Researcher: The target is a phosphohistidine phosphatase from Ornithinimicrobiaceae.

Target sequence: MPTLVLVRHAKAEVAPPGPGGDHARELSSRGRRDAAALGGLLTDGGWAPGLALVSTAARAVQTLEGLIGAREVETWPTRRIYDGGIDGVLEAVREVPEEVGVLWVVGHEPVMSSTAWELTDTGEQDDSRAALHGGLPTAAAAVLELSVPWSDAGPGVAMLRTVLHGR

Starting binder: MAAGWVVRIRLPDLSPEDRALAERVIERFQRNPKSADELAEALSIAHELGVDLEGRGRPRLSRRPAR

Predicted complex (target, then binder):
Amino acid sequence: MPTLVLVRHAKAEVAPPGPGGDHARELSSRGRRDAAALGGLLTDGGWAPGLALVSTAARAVQTLEGLIGAREVETWPTRRIYDGGIDGVLEAVREVPEEVGVLWVVGHEPVMSSTAWELTDTGEQDDSRAALHGGLPTAAAAVLELSVPWSDAGPGVAMLRTVLHGR
Amino acid sequence: MAAGWVVRIRLPDLSPEDRALAERVIERFQRNPKSADELAEALSIAHELGVDLEGRGRPRLSRRPAR
Repeated sequence: MPTLVLVRHAKAEVAPPGPGGDHARELSSRGRRDAAALGGLLTDGGWAPGLALVSTAARAVQTLEGLIGAREVETWPTRRIYDGGIDGVLEAVREVPEEVGVLWVVGHEPVMSSTAWELTDTGEQDDSRAALHGGLPTAAAAVLELSVPWSDAGPGVAMLRTVLHGR
Repeated sequence: MAAGWVVRIRLPDLSPEDRALAERVIERFQRNPKSADELAEALSIAHELGVDLEGRGRPRLSRRPAR
């Protein structure tokens, strides 16, 4: 069963100066610590990744660095996770090689929690998704189990396993 | 059999100065950045120029710095 881990980047600096604007905004010291803690939780839970997709934003790339620690992980940076919305995330997920068992996606709110909500939306009333209500805090990860191949990712194909918090 | 990572690049119309910068950034990106800071710098410059970079393969993130 494919496992999809949707991560909101860790805490970034509040007042980003200079060129690059929002895209260049970097993690705070707290954010770096929380990212490392979240990576430990994910790997201790058995969810070390075969592949990571990451938004091109500096804070997302830096979050991924903290998550993976000393591990070498195949990484696909793509702007579609920065500004492509839910559709951009799903397009990128559908391109993942089917031999990947655990996929990490590091991106932004509200898109990460909205993607998790859409993927778990069976059309039935269901309390199992309550942990997604109100979105994901920084350095939080929604762990989803898909019942379909990566190429078939879409609404209602996943179950929420848990939400982990690095802080 | 390729060893590096696959790069997808889309270029806007750029001034000659911005094109020269974009070419340097693309070259650095194609070398498969060795650290998250190097990757983030390349992606940030590309973003400012409107250059669309996408990488696939085995980029080496999170190596501990050499002492």

Modeller: Every structure and every effect on binding described here comes from computation, not experiment.

Researcher: Leu39, in the binder's second helix, rests against target Val61. What is the predicted effect of Leu39Lys on binding?

Modeller: Negative, and strongly so. The variant has no reliable placement on the target, plausibly because a charged side chain suits this nonpolar spot poorly.

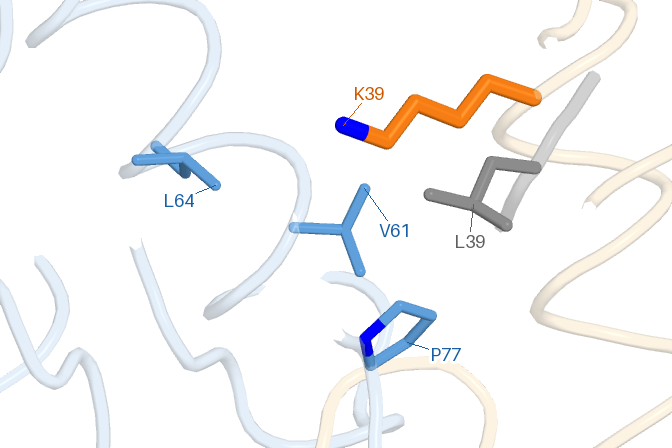
Leu39Lys overlaid on the earlier pose near target Val61, Leu64 and Pro77, with the old side chain gray, the new one orange and target residues blue. Each close-up shows one of several predicted models, with close polar atoms joined by dashes; the description keeps to bonds found in a majority of the models.

Researcher: Binder Leu43, a helical turn along, touches target Thr56. What would you expect Leu43Val to do to binding strength?

Modeller: Probably weaken it greatly. No dependable pose emerges. Valine is shorter and less suited to helices, so it may fail to reach the target or unsettle the binder.

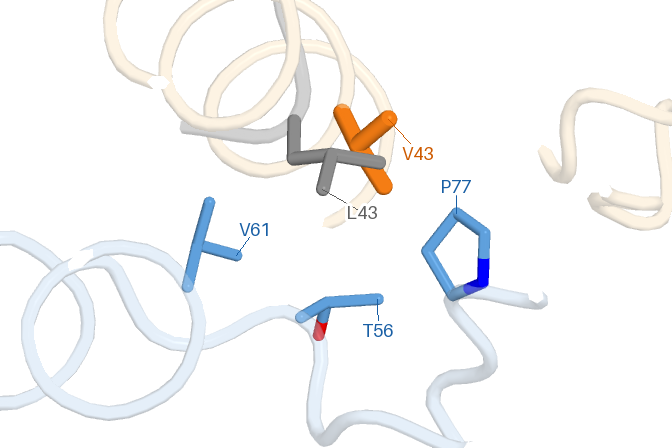
Leu43Val overlaid on the earlier pose near target Thr56, Val61 and Pro77.

Researcher: Binder Ala36 lies against target Glu65, and Asp52 grazes target Arg79. Do Ala36Gly and Asp52Ser together damage the predicted interface?

Modeller: Probably, though the result is uncertain, as is the pose. Glycine could loosen the helix, but the substitutions aren't separated.

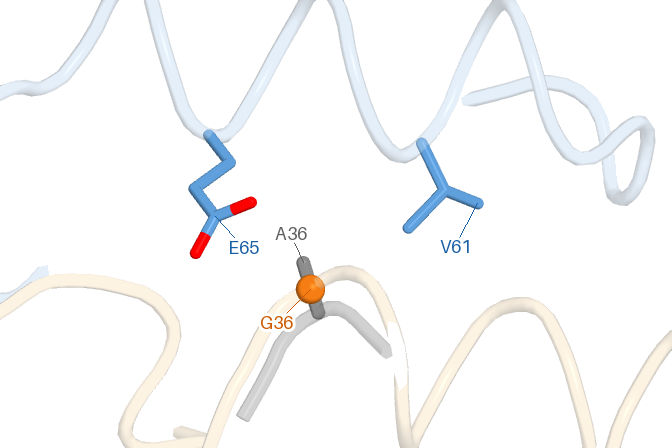
Ala36Gly with target Val61 and Glu65.

Researcher: Binder Leu39 meets target Val61, while Pro59, in the second strand, meets target Thr75. Is Leu39Ile with Pro59Asn predicted to bind worse than the starting design?

Modeller: Yes, worse, with no trustworthy pose. Isoleucine branches closer to the backbone and asparagine is polar, so either could spoil a nonpolar fit.

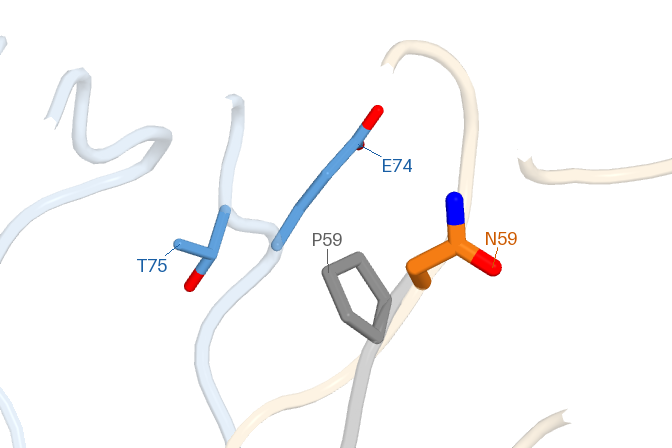
Pro59Asn with target Glu74 and Thr75.

Researcher: Binder Pro59 touches target Thr75, Leu61 touches target Leu64 and Thr75, and Leu11 has no steady contact. Up, down or flat: where does predicted binding go with Leu11Met, Pro59Tyr and Leu61Pro?

Modeller: Up, by a lot, making this the current lead. Binder Tyr59 leans on target Ile68 and forms a backbone hydrogen bond with target Val73. Binder Pro61 settles against target Glu65 and Ile68, while Met11 makes no lasting contact. Unlike proline, tyrosine has a backbone NH to donate, which may help the strands pair, though credit belongs to the whole set.

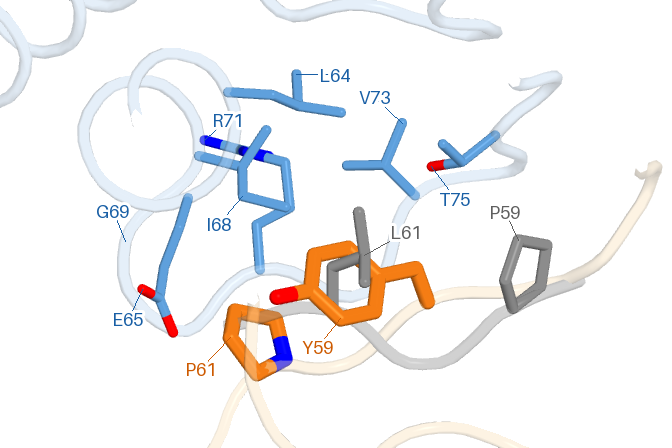
Leu61Pro and Pro59Tyr with target residues including Glu65, Ile68, Val73 and Thr75.

Researcher: Binder Ala40 touches target Ala58, and Glu48 hydrogen-bonds to the backbone of target Gly20. Binder Glu54 hydrogen-bonds to target Thr78 and forms a salt bridge with target Arg80. Would Ala40Gln, Glu48Asp and Glu54Tyr be worth keeping?

Modeller: No, predicted binding declines sharply and the pose becomes unreliable. Crowding by glutamine, aspartate's shorter reach or the loss of Glu54's carboxylate could each contribute.

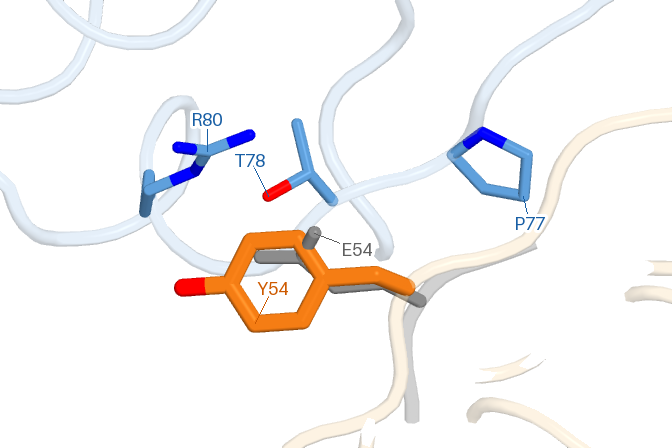
Glu54Tyr with target Pro77, Thr78 and Arg80.

Researcher: Ser44, in the binder's second helix, only brushes target His23 and Ala24. What is the modelled effect of Ser44Thr?

Modeller: Positive, and it joins the current lead. Thr44 hydrogen-bonds to target His23 and nestles against target Ala24. Threonine keeps the hydroxyl and adds a methyl group, which probably fills a small gap and orients the bond.

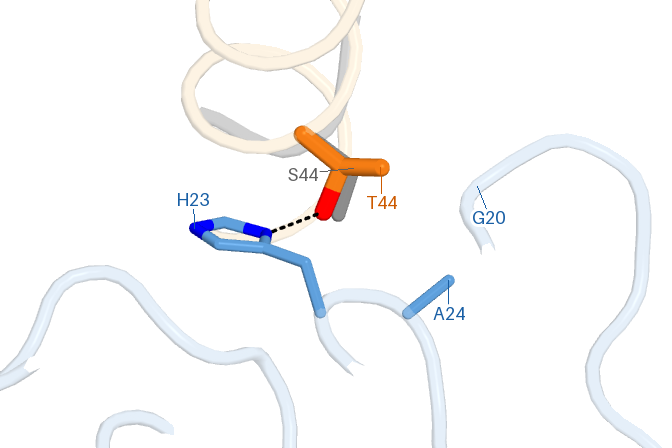
Ser44Thr with target Gly20, His23 and Ala24.

Researcher: Binder loop residues Ala2 and Pro33 have no steady target contact. What would you expect from Ala2Ser with Pro33Arg?

Modeller: Probably stronger binding, so both are carried forward. Neither new residue contacts the target steadily. Elsewhere, binder Arg8 gains a salt bridge with target Glu95 and binder Arg58 meets target Glu74, while binder Tyr59 loses a hydrogen bond to target Glu65. Any effect seems indirect.

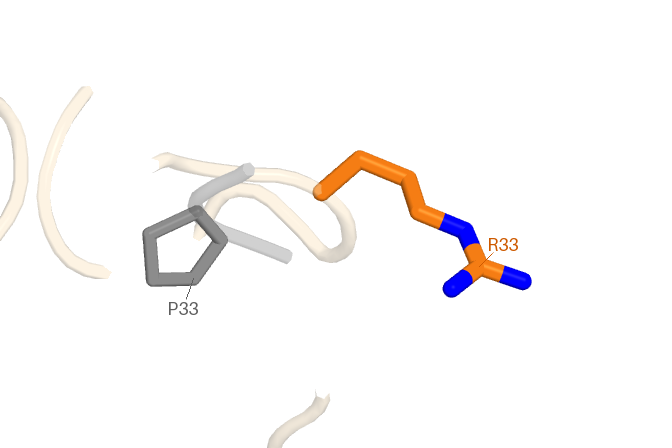
Pro33Arg, with no target residue close enough to draw.

Researcher: Binder Ala40 sits against target Ala58, and Glu48 bonds to target Gly20. Do Ala40Ser and Glu48Ala damage the interface?

Modeller: Yes, predicted binding suffers. Ser40 touches target Ala58 and Val61, while Ala48 loses hold of the target. A hydroxyl in a nonpolar patch may be costly, but the lost hydrogen bond could also matter.

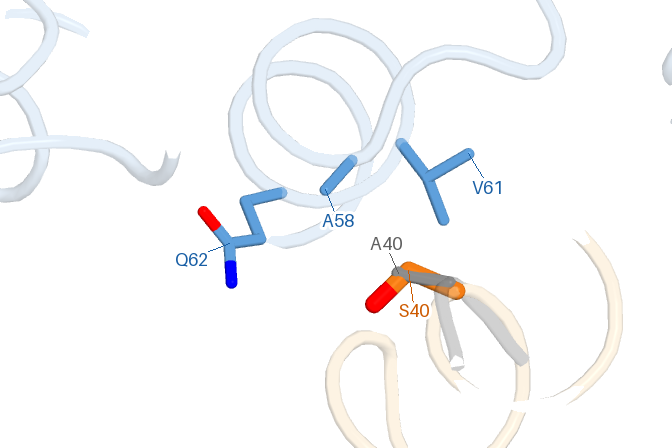
Ala40Ser with target Ala58, Val61 and Gln62.

Researcher: Binder Asp52 just grazes target Arg79. Is the Asp52Glu variant predicted to bind worse than the current lead?

Modeller: No, they're comparable, and aspartate stays. The longer acid still only skims target Arg79, so extra reach seems to add nothing. Binder Arg8 loses its salt bridge to target Glu95 without evident cost.

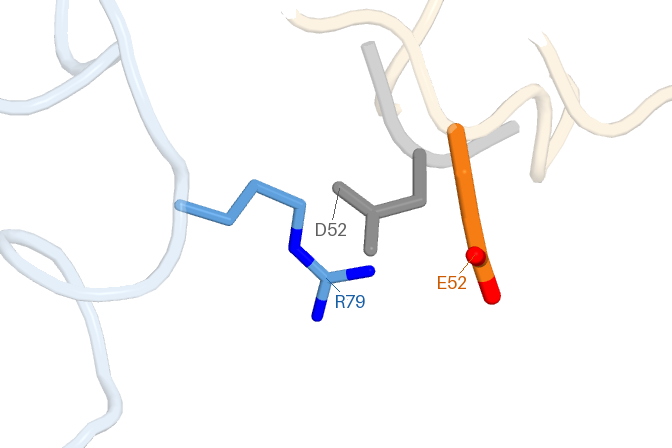
Asp52Glu with target Arg79.

Researcher: Arg56, in the binder's second strand, lies on target Trp76 and pairs with target Glu95, though target Arg80 is nearby. Up, down or flat for Arg56Glu?

Modeller: Down, steeply, in the prediction. Glu56 still touches target Trp76, but the salt bridge is gone. That suggests contact with the ring is not enough without the positive charge.

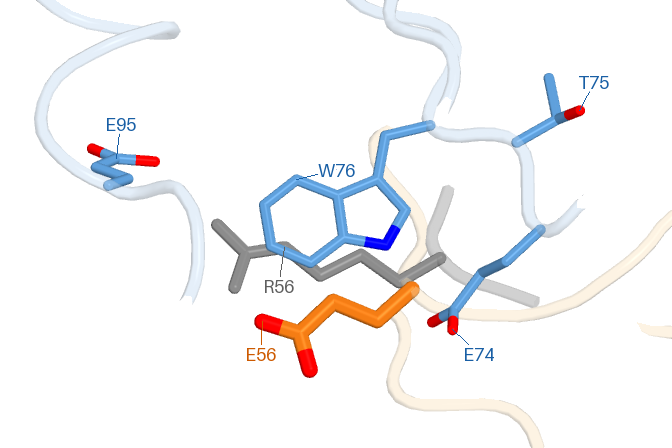
Arg56Glu with target Glu74, Thr75, Trp76 and Glu95.

Researcher: Neither Glu17, in the binder's first helix, nor Ala42, in its second, steadily touches the target. Would Glu17Ala with Ala42Leu be worth keeping?

Modeller: Not especially; predicted binding barely changes, and the current lead stands. Both positions remain off the interface, which probably explains the tolerance.

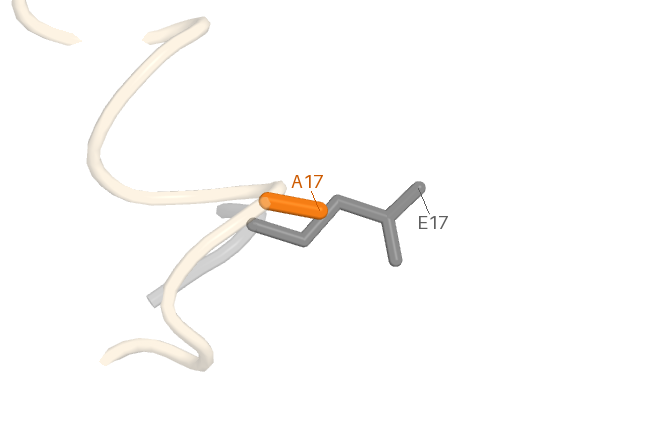
Glu17Ala, with no target residue close enough to draw.

Researcher: Return to binder Arg56 and its contacts with target Trp76 and Glu95. What is the predicted effect of Arg56Ala?

Modeller: Negative, heavily. Ala56 makes no steady contact and the binder shifts, its Trp5 moving from target Pro77 to Val61, Leu64 and Glu65. Since a neutral residue also fares badly, arginine itself appears to anchor the pose.

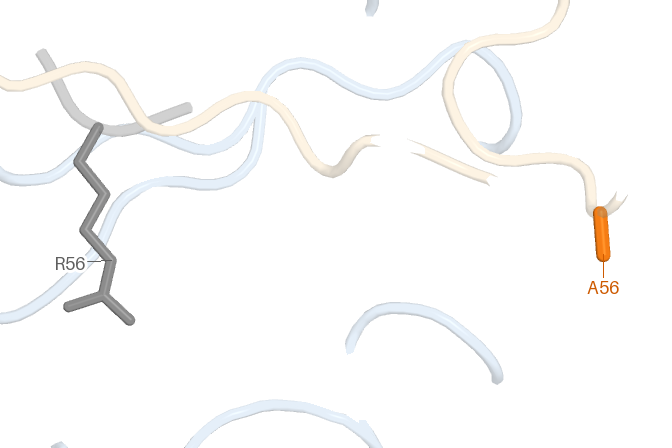
Arg56Ala with the old binder overlaid on the new pose and no target residue close enough to draw.

Researcher: Binder Phe29 touches target Pro77, Asp37 hydrogen-bonds to target Gln62 near the like-charged target Glu26, and Ile9 has no steady contact. What would you expect from Ile9Val, Phe29Met and Asp37Ala?

Modeller: Probably weaker binding. None of the new residues holds the target. Losing the aromatic contact or the hydrogen bond may outweigh any relief from charge repulsion.

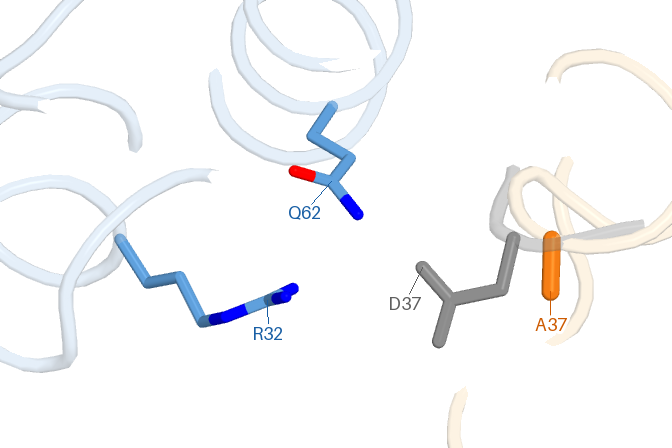
Asp37Ala with target Arg32 and Gln62.

Researcher: Binder His47 touches target His23 and Tyr82, and Glu54 engages target Thr78 and Arg80. Binder Arg60 meets target Ala70 and Glu72, and Pro61 meets target Glu65 and Ile68. Do His47Tyr, Glu54Arg, Arg60Tyr and Pro61Ser damage the interface?

Modeller: Yes, predicted binding suffers badly. Tyr47 adds contact with target Arg79, but Arg54 puts positive charge beside target Arg80. Tyr60 loses a hydrogen bond to target Ala70's backbone, and Ser61 loses contact. Repulsion is a plausible cause, though not an isolated one.

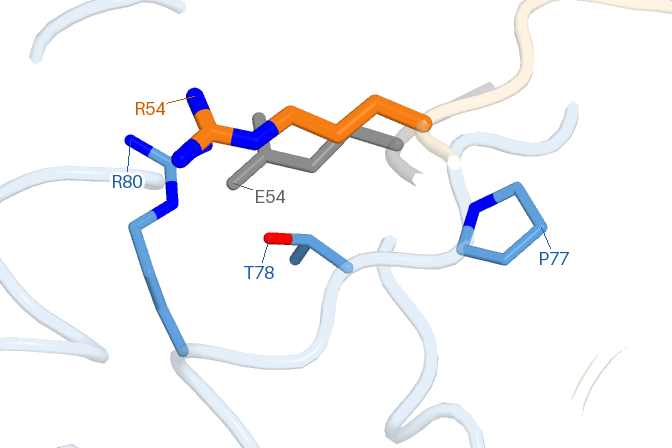
Glu54Arg with target Pro77, Thr78 and Arg80.

Researcher: Binder Ala3 has no steady contact, Phe29 meets target Pro77, and Glu48 bonds to target Gly20. Is the variant with Ala3Pro, Phe29Met and Glu48Ala predicted to bind worse than the current lead?

Modeller: Yes, worse. None of these positions now contacts the target steadily, and binder Gly55 loses its backbone hydrogen bond with target Pro77. Phe29Met recurs in a weaker variant, which makes it suspect without proving it responsible.

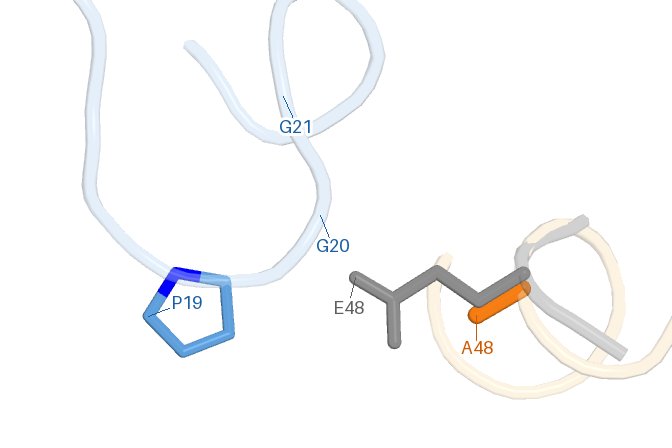
Glu48Ala with target Pro19, Gly20 and Gly21.

Researcher: Binder Arg8 pairs with target Glu95, Leu39 touches target Val61, and Gly55 bonds backbone to backbone with target Pro77. Up, down or flat for Arg8Ile, Leu39Phe and Gly55Phe?

Modeller: Far down, as modelled. Ile8 loses contact, Phe39 touches target Val61 and Pro77, and Phe55 merely skims target Thr75 to Pro77, without the backbone bond. The added rings may hold the strands apart.

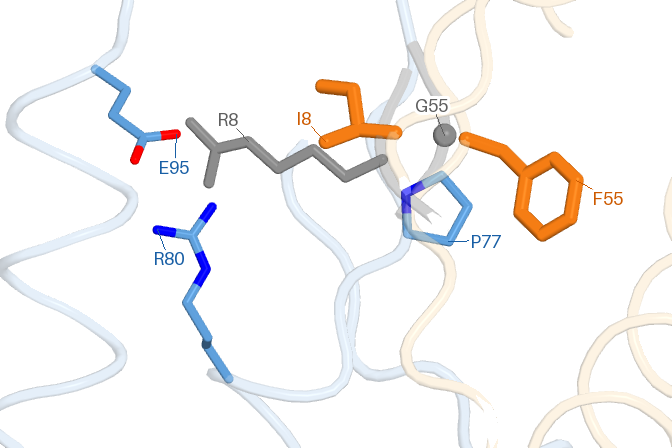
Gly55Phe and Arg8Ile with target Pro77, Arg80 and Glu95.

Researcher: Binder Ile9 and Asn32 have no steady contacts, Glu48 bonds to target Gly20, and Asp52 grazes target Arg79. Would Ile9Val, Asn32Pro, Glu48Ala and Asp52Asn be worth keeping?

Modeller: Yes, predicted binding improves, and this becomes the current lead. Asn52 rests against target Arg79, Ala48 barely reaches target Gly20, and Val9 and Pro32 stay off the interface. Binder Glu54 gains a hydrogen bond to target Arg79's backbone, while it and binder Arg8 lose their salt bridges. Closer fit around Arg79 may help, but no substitution earns sole credit. Ile9Val and Glu48Ala also appeared in weaker variants, so their effects remain unclear.

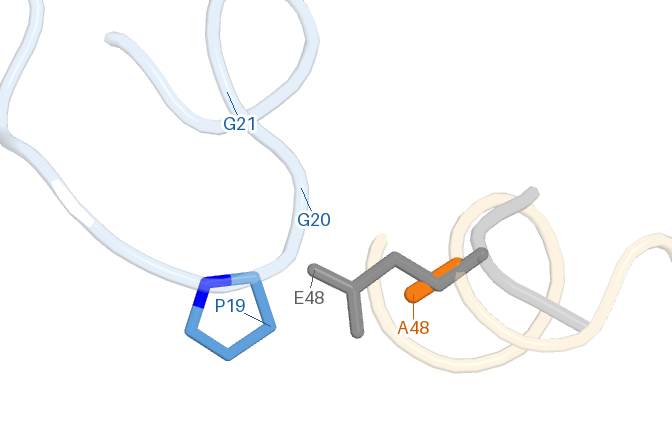
Glu48Ala beside target Pro19, Gly20 and Gly21.

Researcher: Binder Ala36 touches target Glu65, and Glu54 hydrogen-bonds to target Thr78 and the backbone of Arg79. What is the predicted effect of Ala36Ser with Glu54Tyr?

Modeller: Negative, by a wide margin, with no reliable pose. Tyrosine may be unable to reproduce glutamate's hydrogen bonds, and serine favors helices less than alanine. Either could be responsible.

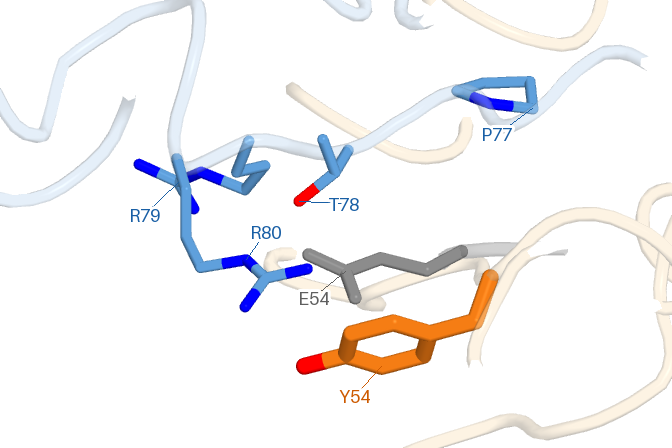
Glu54Tyr overlaid on the earlier pose near target Pro77, Thr78, Arg79 and Arg80.

Researcher: Which design is best overall?

Modeller: The current lead, which has a confidently modelled interface and is predicted to bind far better than the start. It carries Ala2Ser, Ile9Val, Leu11Met, Asn32Pro, Pro33Arg, Ser44Thr, Glu48Ala, Asp52Asn, Pro59Tyr and Leu61Pro.

Final binder: MSAGWVVRVRMPDLSPEDRALAERVIERFQRPRKSADELAEALTIAHALGVNLEGRGRYRPSRRPAR

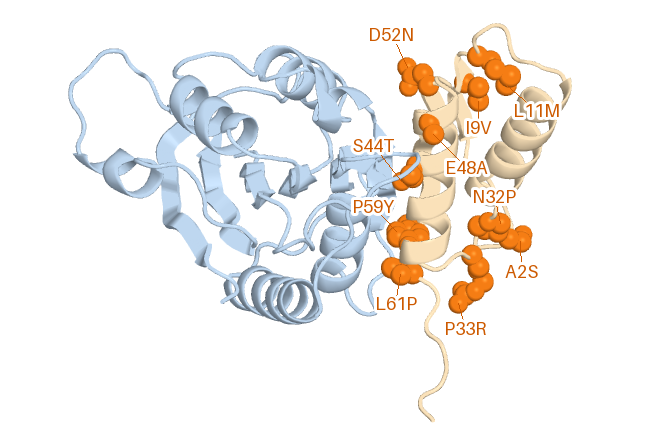
The final complex, with the target pale blue, the binder pale orange and side chains that differ from the start as orange spheres.

Researcher: What does this target want from a binder?

Modeller: The predictions favor a strand paired with target Val73 to Pro77, beside a closely fitting helix. On the binder's helix, single substitutions support leucine at 39 against target Val61, leucine at 43 against target Thr56, and threonine at 44 for target His23 and Ala24. On its strand, they support arginine at 56, spanning target Trp76 and Glu95.

Grouped substitutions give softer support to binder Tyr59 and Pro61 around target Ile68, Glu54 at target Thr78, Asn52 at target Arg79, and Phe29 at target Pro77. They also favor keeping Ala36, Ala40 and Gly55 where the chains approach closely.

The predictions argue against lysine at binder position 39, a shorter side chain at 43, and removing or reversing the charge at 56. More tentatively, they disfavor bulk at 55 and tyrosine or arginine at 54.